# Fitting a minibinder to the helical face of ATP synthase subunit delta

The chemical problem at this site is that oily and charged side chains share one helical surface. Alanine, valine, leucine and aromatic residues lie among arginines and acids, so a binder has to cover nonpolar surface without stranding a charge away from both water and a partner.

The target is ATP synthase subunit delta from an Acidobacteriota bacterium, possibly just one domain of it: MTSAVTRRYARALADVALEERRADQVLGELQTVRQLLIDYPQLFEALTNPALPFARKRTILEAVAPRIPVSHTTLNFLLVLLRAARLGQFEQVLEAYQMALDESRGVVRGTVSSAKSLDQLTQARLESMLTDRTGKTVSLSYVEDSSLIGGVKVQLGSTIFDGSIRAQLKQIKEQLKAE

The starting design is a 74-residue minibinder: DDEIISIPFDPDDPDIFVADGQFYYLSDNGNSYALVRIEEDGRAVFRRSPRGRFTEDEAAEYYFERLKSLIRNN

Predicted starting complex, target first:
Amino acid sequence: MTSAVTRRYARALADVALEERRADQVLGELQTVRQLLIDYPQLFEALTNPALPFARKRTILEAVAPRIPVSHTTLNFLLVLLRAARLGQFEQVLEAYQMALDESRGVVRGTVSSAKSLDQLTQARLESMLTDRTGKTVSLSYVEDSSLIGGVKVQLGSTIFDGSIRAQLKQIKEQLKAE
Amino acid sequence: DDEIISIPFDPDDPDIFVADGQFYYLSDNGNSYALVRIEEDGRAVFRRSPRGRFTEDEAAEYYFERLKSLIRNN
Repeated sequence: MTSAVTRRYARALADVALEERRADQVLGELQTVRQLLIDYPQLFEALTNPALPFARKRTILEAVAPRIPVSHTTLNFLLVLLRAARLGQFEQVLEAYQMALDESRGVVRGTVSSAKSLDQLTQARLESMLTDRTGKTVSLSYVEDSSLIGGVKVQLGSTIFDGSIRAQLKQIKEQLKAE
Repeated sequence: DDEIISIPFDPDDPDIFVADGQFYYLSDNGNSYALVRIEEDGRAVFRRSPRGRFTEDEAAEYYFERLKSLIRNN
């Protein structure tokens, strides 16, 4: 789980990025930065090394930034993390940023696993049911899992789930078995 | 909860803020610390001050606005 301070950093970024109408661009840029730090672990190590002064780490980051590339909002945020010595928590910050955007937009994010691909009508029915029960926009990722025998699993990122939703999910599971 | 902390002093550190001529530090857990002194080697000594000049809510709001400003203007 993310720390309180990490969530505040992510919330501050979300507020600024939403005001600038570039919240999704910033999200994509942060995801690219994440992949870069994974692909080049010596870069991540240098930027998180307590023995290097901020000015040296800033020079390294500013040399890399054009290759990403990143907007000024994302670069400023990376420099803020770097100065605070919090770049080592980047994964948690990125997760918290997505959660902050979802919260601001009234979105519930989840994953639906099923034994075989759900058709568009079944997906729409599931999304409508979850929207009705949560009162929020639902963003679902659909994953095929052949180990499920004619069934469906629904995981919501914020873990909002009640007994009436369970009964409706059971009905969808029975519908899938009839095929 | 540490009562005293010692960190390198950097007035541009996003976790350090100024109010009424005094420096404060906001920790990972959201606790506020007031600057006691700056050592000759440049390290700043802060003392836990959750009820000093600011309440924890006021300190958190000031910190949040400062953080947004740094993202906009850095």

All structures and outcomes here come from computation, and none has been measured. Each step mutates the binder and is compared with the parent sequence, meaning the best design so far.

## Step 1: L67H

L67H is predicted to be neutral, so the parent sequence stays. Leu67, on the binder's helix, packs against target Tyr9 and Ala12. Histidine keeps the Tyr9 contact but loses Ala12, while binder Phe64 picks up target Asp15. This position apparently tolerates a small polar ring.

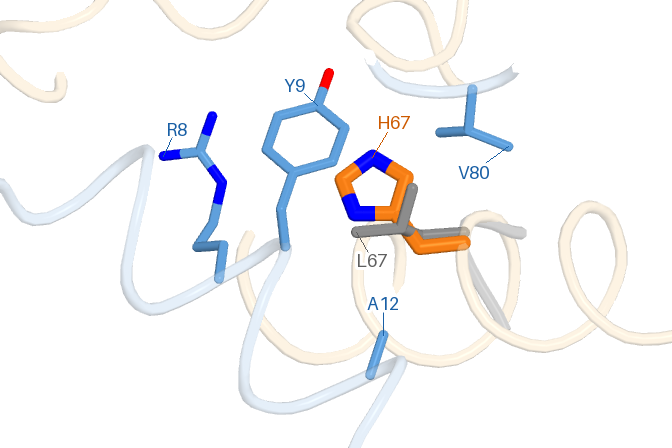
L67H near target Arg8, Tyr9, Ala12 and Val80, with the old side chain gray, the new one orange and target residues blue. Dashes in these pictures mark polar contacts in a single prediction; the discussion ignores those that don't recur across predictions.

## Step 2: A60I

A60I is expected to enhance affinity and enters the parent sequence. Neither alanine nor isoleucine at this helix position touches the target consistently, so contacts don't explain the gain. The larger side chain might improve the binder's own packing.

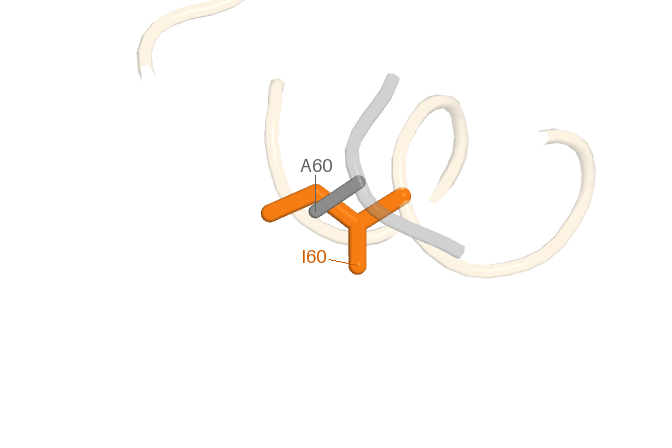
A60I, with no target residue near enough to draw.

## Step 3: D12N and R72I

Together, D12N and R72I are predicted to impair binding and are dropped. In the parent, loop residue Asp12 forms a salt bridge with target Arg83, while helix residue Arg72 lies against target Val16 and pairs with Glu19. The variant has no reliable docked structure. Both mutations remove a complementary charge, and either could be responsible.

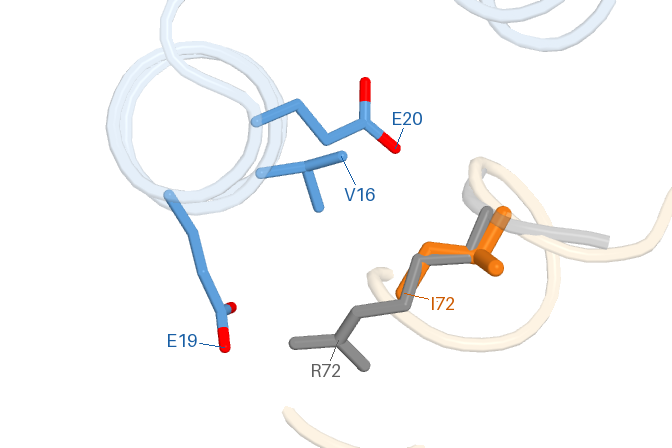
R72I beside target Val16, Glu19 and Glu20.

## Step 4: D15N

D15N scores below the parent sequence and is discarded. The binder's Asp15 sits in a loop, where it pairs with target Arg8 and Arg86 and hydrogen-bonds to Tyr9. The variant cannot be placed with confidence. Asparagine has nearly the same shape and can still hydrogen-bond, which suggests that the negative charge is what matters.

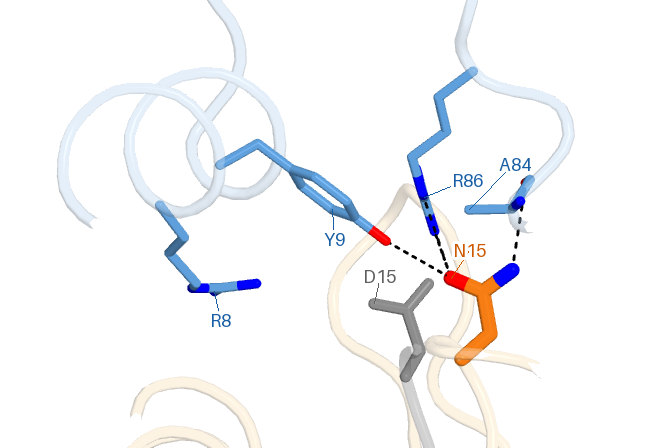
D15N among target Arg8, Tyr9, Ala84 and Arg86.

## Step 5: S27V

S27V is a poorer predicted binder, so serine stays. This strand residue takes part in a backbone hydrogen bond with target Arg8. Valine has the same backbone groups, yet the modelled complex becomes uncertain. The contacts offer no clear cause, though a branched side chain could shift the strand.

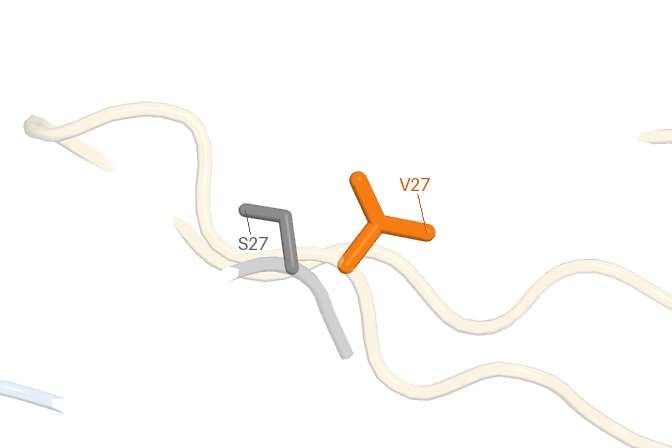
S27V laid onto the parent's pose, with no target residue close enough to show.

## Step 6: P14M and Q22R

The combination of P14M and Q22R is expected to reduce affinity and is not kept. Loop residue Pro14 rests against target Val80, Arg83 and Ala84, whereas strand residue Gln22 has no steady contact. No dependable binding mode emerges. Losing proline is the more obvious suspect, but this step cannot separate the mutations.

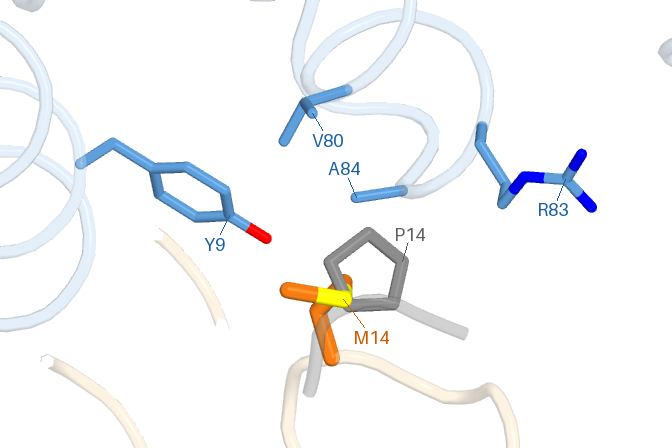
P14M near target Tyr9, Val80, Arg83 and Ala84.

## Step 7: L26H and K68E

L26H with K68E scores far below the parent sequence, which is retained. Strand residue Leu26 lies against target Arg8. Helix residue Lys68 covers target Ala12 and Val16 and forms a salt bridge with the target's Asp15. The variant's placement is unresolved. Glutamate would plausibly repel that aspartate, although the change at Leu26 may also contribute.

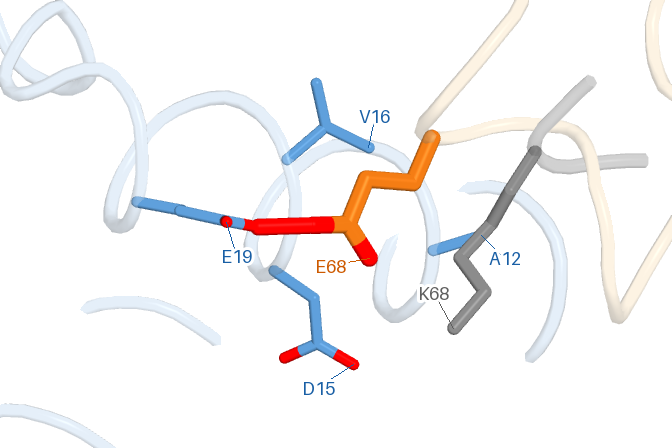
K68E facing target Ala12, Asp15, Val16 and Glu19.

## Step 8: P14M

P14M alone is predicted to be deleterious and is rejected, so Q22R is not needed for a loss like that in step 6. Proline's fit against target Val80, Arg83 and Ala84 gives way to an uncertain arrangement. Methionine is also nonpolar, so proline's compact shape or its restraint of the loop probably counts.

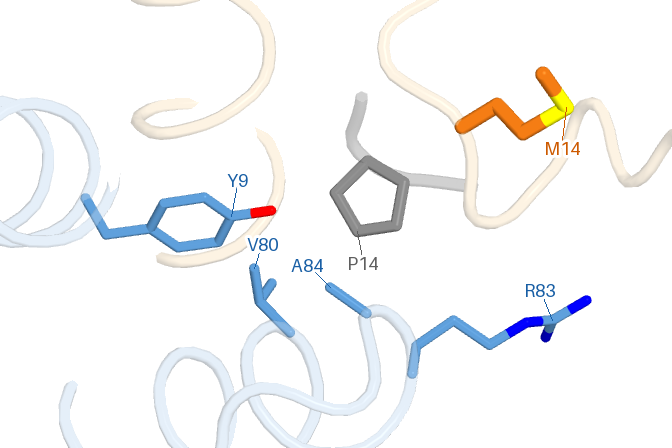
P14M superimposed on the parent's pose, by target Tyr9, Val80, Arg83 and Ala84.

## Step 9: L26E and I71V

L26E plus I71V gives a much poorer predicted binder, and neither is carried forward. Helix residue Ile71 nestles among target Ala12, Leu13, Val16 and Phe77, with a backbone hydrogen bond to Asn76. The variant finds no convincing orientation. Valine may underfill that nonpolar patch. However, Leu26, which packs on target Arg8, is replaced here and in step 7, so it could account for both large losses.

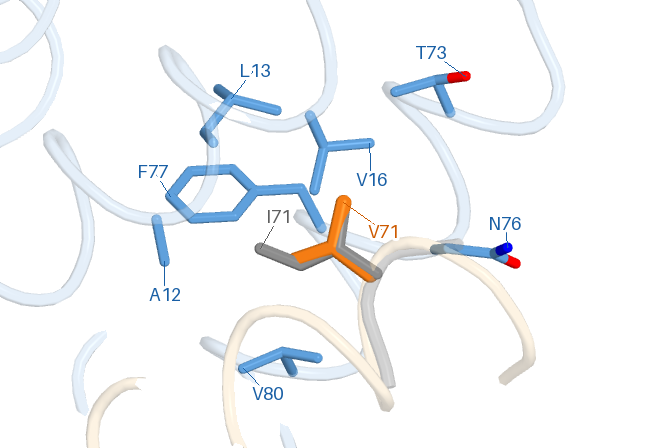
I71V surrounded by target Ala12, Leu13, Val16, Asn76 and Phe77.

## Step 10: D10A

D10A is predicted to impair binding, leaving the parent sequence unchanged. Loop residue Asp10 forms a salt bridge with target Arg83, which alanine cannot do, and the docking becomes unreliable. The binder's nearby Asp12 pairs with the same arginine but apparently cannot compensate.

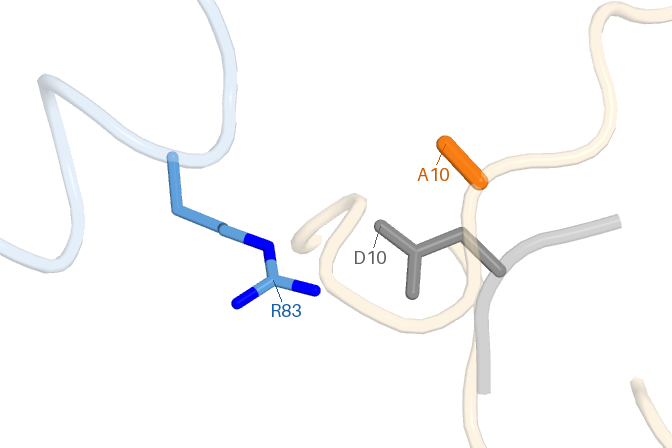
D10A overlaid on the parent's pose, next to target Arg83.

## Step 11: D28N

D28N is expected to reduce affinity and is set aside. Loop residue Asp28 touches target Val5, makes a backbone hydrogen bond with Arg8 and pairs with Arg86. The variant has no well-defined pose. An amide could in principle preserve everything but the salt bridge, which again points to charge.

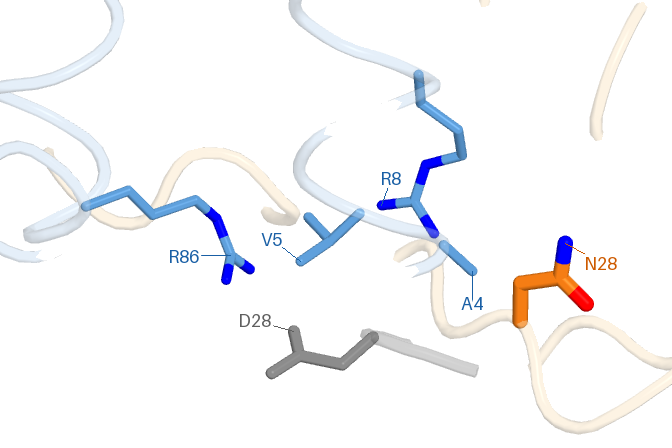
D28N placed on the parent's pose, near target Ala4, Val5, Arg8 and Arg86.

## Step 12: D15S and D28A

D15S with D28A scores below the parent sequence, so both aspartates stay. These are the binder's salt-bridge partners for target Arg86, and without them the complex is not confidently modelled. Their shares cannot be separated here, but the result agrees with steps 4 and 11: small neutral residues seem no substitute for these acids.

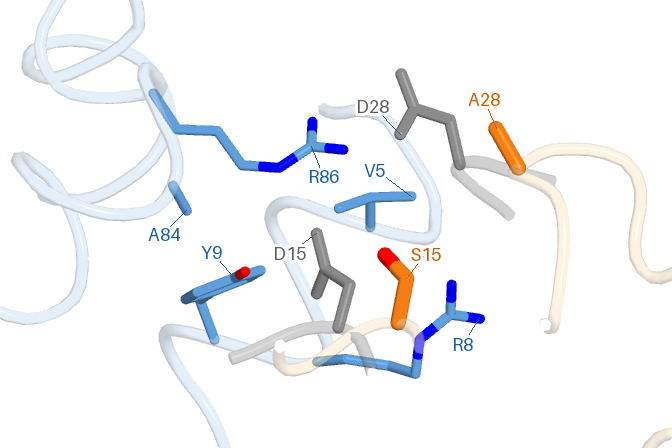
D15S and D28A around target Val5, Arg8, Tyr9, Ala84 and Arg86.

## Step 13: L67Y

L67Y is predicted to be strongly deleterious and is dropped. Leucine fits against target Tyr9 and Ala12, while the tyrosine variant yields no trustworthy complex. Since histidine is tolerated here, neither polarity nor a ring as such seems to be the trouble. Tyrosine is probably too large.

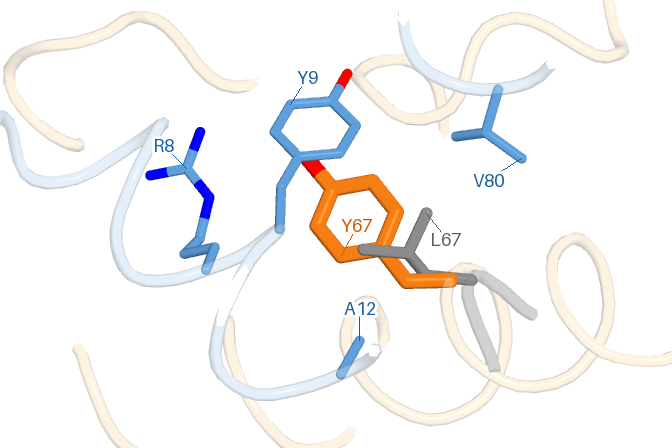
L67Y beside target Arg8, Tyr9, Ala12 and Val80.

## Step 14: G30D and V45I

G30D and V45I together are predicted to improve binding, and both join the parent sequence. Strand residue Gly30 only grazes target Arg8, whereas aspartate forms a salt bridge with it. Binder Leu26 also gains a backbone hydrogen bond to that arginine. Position 45, on another strand, has no steady target contact before or after. The new charge pair is the likelier explanation, though neither mutation is tested alone.

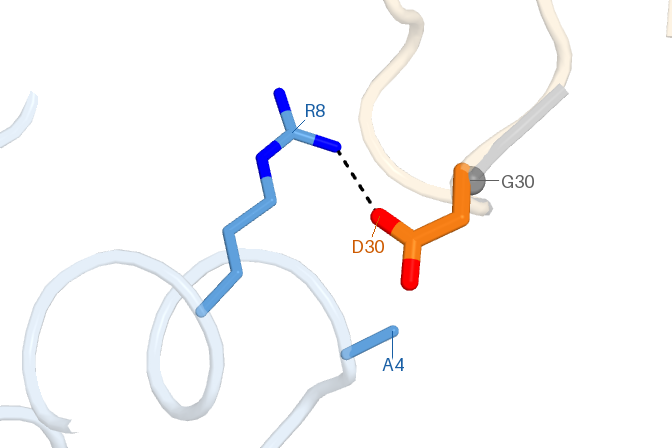
G30D near target Ala4 and Arg8.

## Step 15: E56D

E56D scores level with the parent sequence and is not adopted. It shortens a helix side chain that has no consistent target contact either way, while preserving its charge. Binder Asn74 gains a hydrogen bond to the backbone of target Asn76, with no evident benefit.

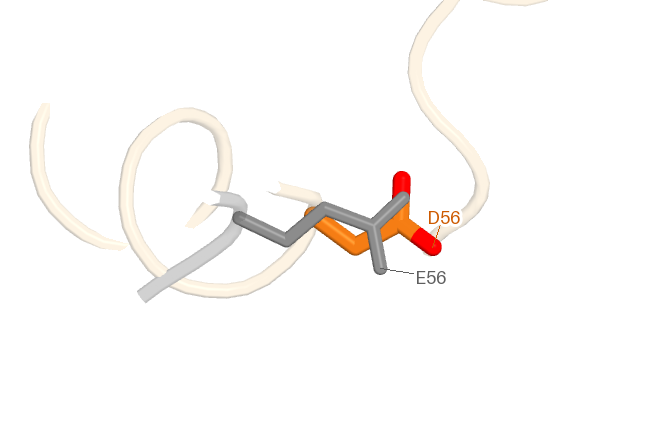
E56D, with no target residue within drawing range.

## Step 16: P14L

P14L is expected to reduce affinity sharply, so proline remains. Its packing against target Val80, Arg83 and Ala84 is replaced by an ill-defined docking. Both leucine and methionine are bulkier than proline and free the backbone, so crowding or a looser loop could explain either result.

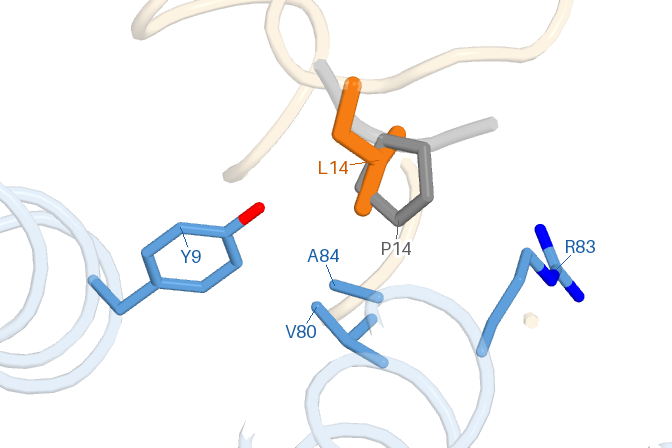
P14L next to target Tyr9, Val80, Arg83 and Ala84.

## Step 17: Y63H

Y63H is a much better predicted binder and becomes the parent sequence. On the helix, histidine packs against and hydrogen-bonds to target Arg8, just as tyrosine does. The differences lie around it: binder Ile60 and Leu67 now pack on Arg8, and Pro14 reaches target Tyr9. Meanwhile binder Asp15 and Leu26 lose their contacts with Arg8. The smaller ring may let the arginine settle closer to the binder's helix.

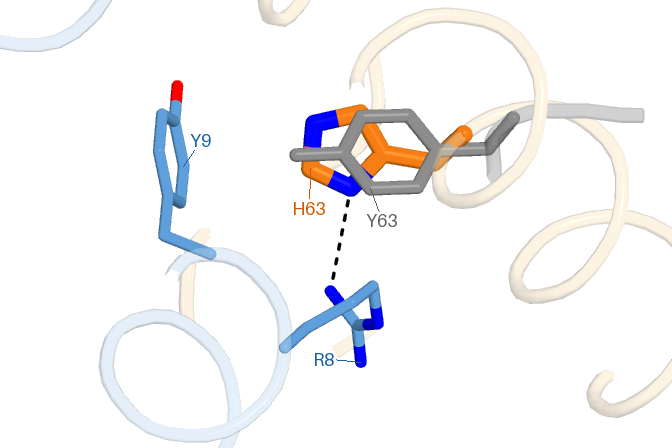
Y63H alongside target Arg8 and Tyr9.

## Step 18: I5V

I5V is predicted to be neutral and is not kept. Neither side chain at this strand position makes lasting contact with the target, so trimming a methyl group plausibly matters little.

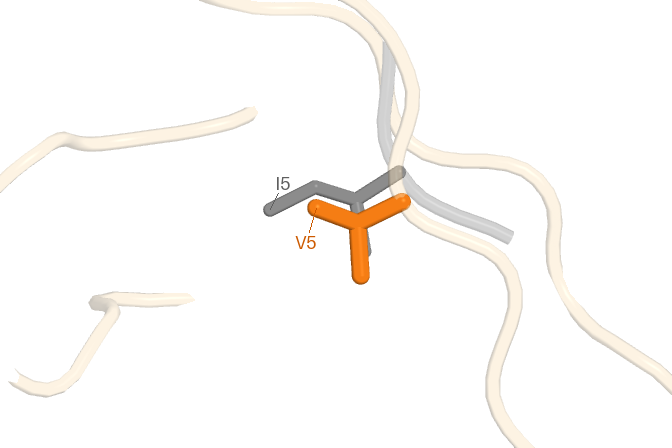
I5V, with no target residue close enough to appear.

## What this target wants

The best design comes from step 17 and carries G30D, V45I, A60I and Y63H. It scores far above the starting design and has a confidently modelled interface.

Its sequence is: DDEIISIPFDPDDPDIFVADGQFYYLSDNDNSYALVRIEEDGRAIFRRSPRGRFTEDEAIEYHFERLKSLIRNN

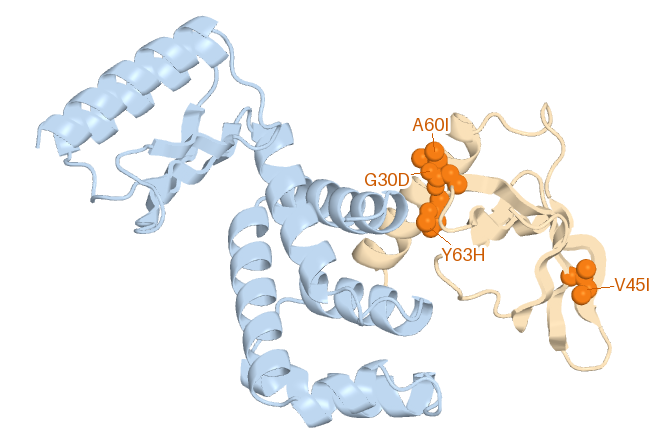
The final complex, with the target pale blue, the binder pale orange and side chains that differ from the start as orange spheres.

The predictions favor acids facing the target's arginines: binder Asp10 and Asp12 at Arg83, Asp15 and Asp28 at Arg86, and Asp30 at Arg8. The evidence is most direct for positions 10, 15 and 28, where neutralizing any one is predicted to weaken binding.

They also favor a close fit without excess bulk. On the binder, that means proline at 14, serine over valine at 27, leucine or histidine at 67, and histidine over tyrosine at 63. His63 joins Ile60, Phe64 and Leu67 around target Arg8.

Further along the binder's helix, Ile71 fills the nonpolar patch, while Lys68 and Arg72 meet the target's Asp15 and Glu19. These and binder Leu26 look worth preserving, though they are only tested in paired mutations. Above all, the predictions argue against removing the loop acids, replacing Pro14 with a larger nonpolar residue, or putting anything as big as tyrosine at 67.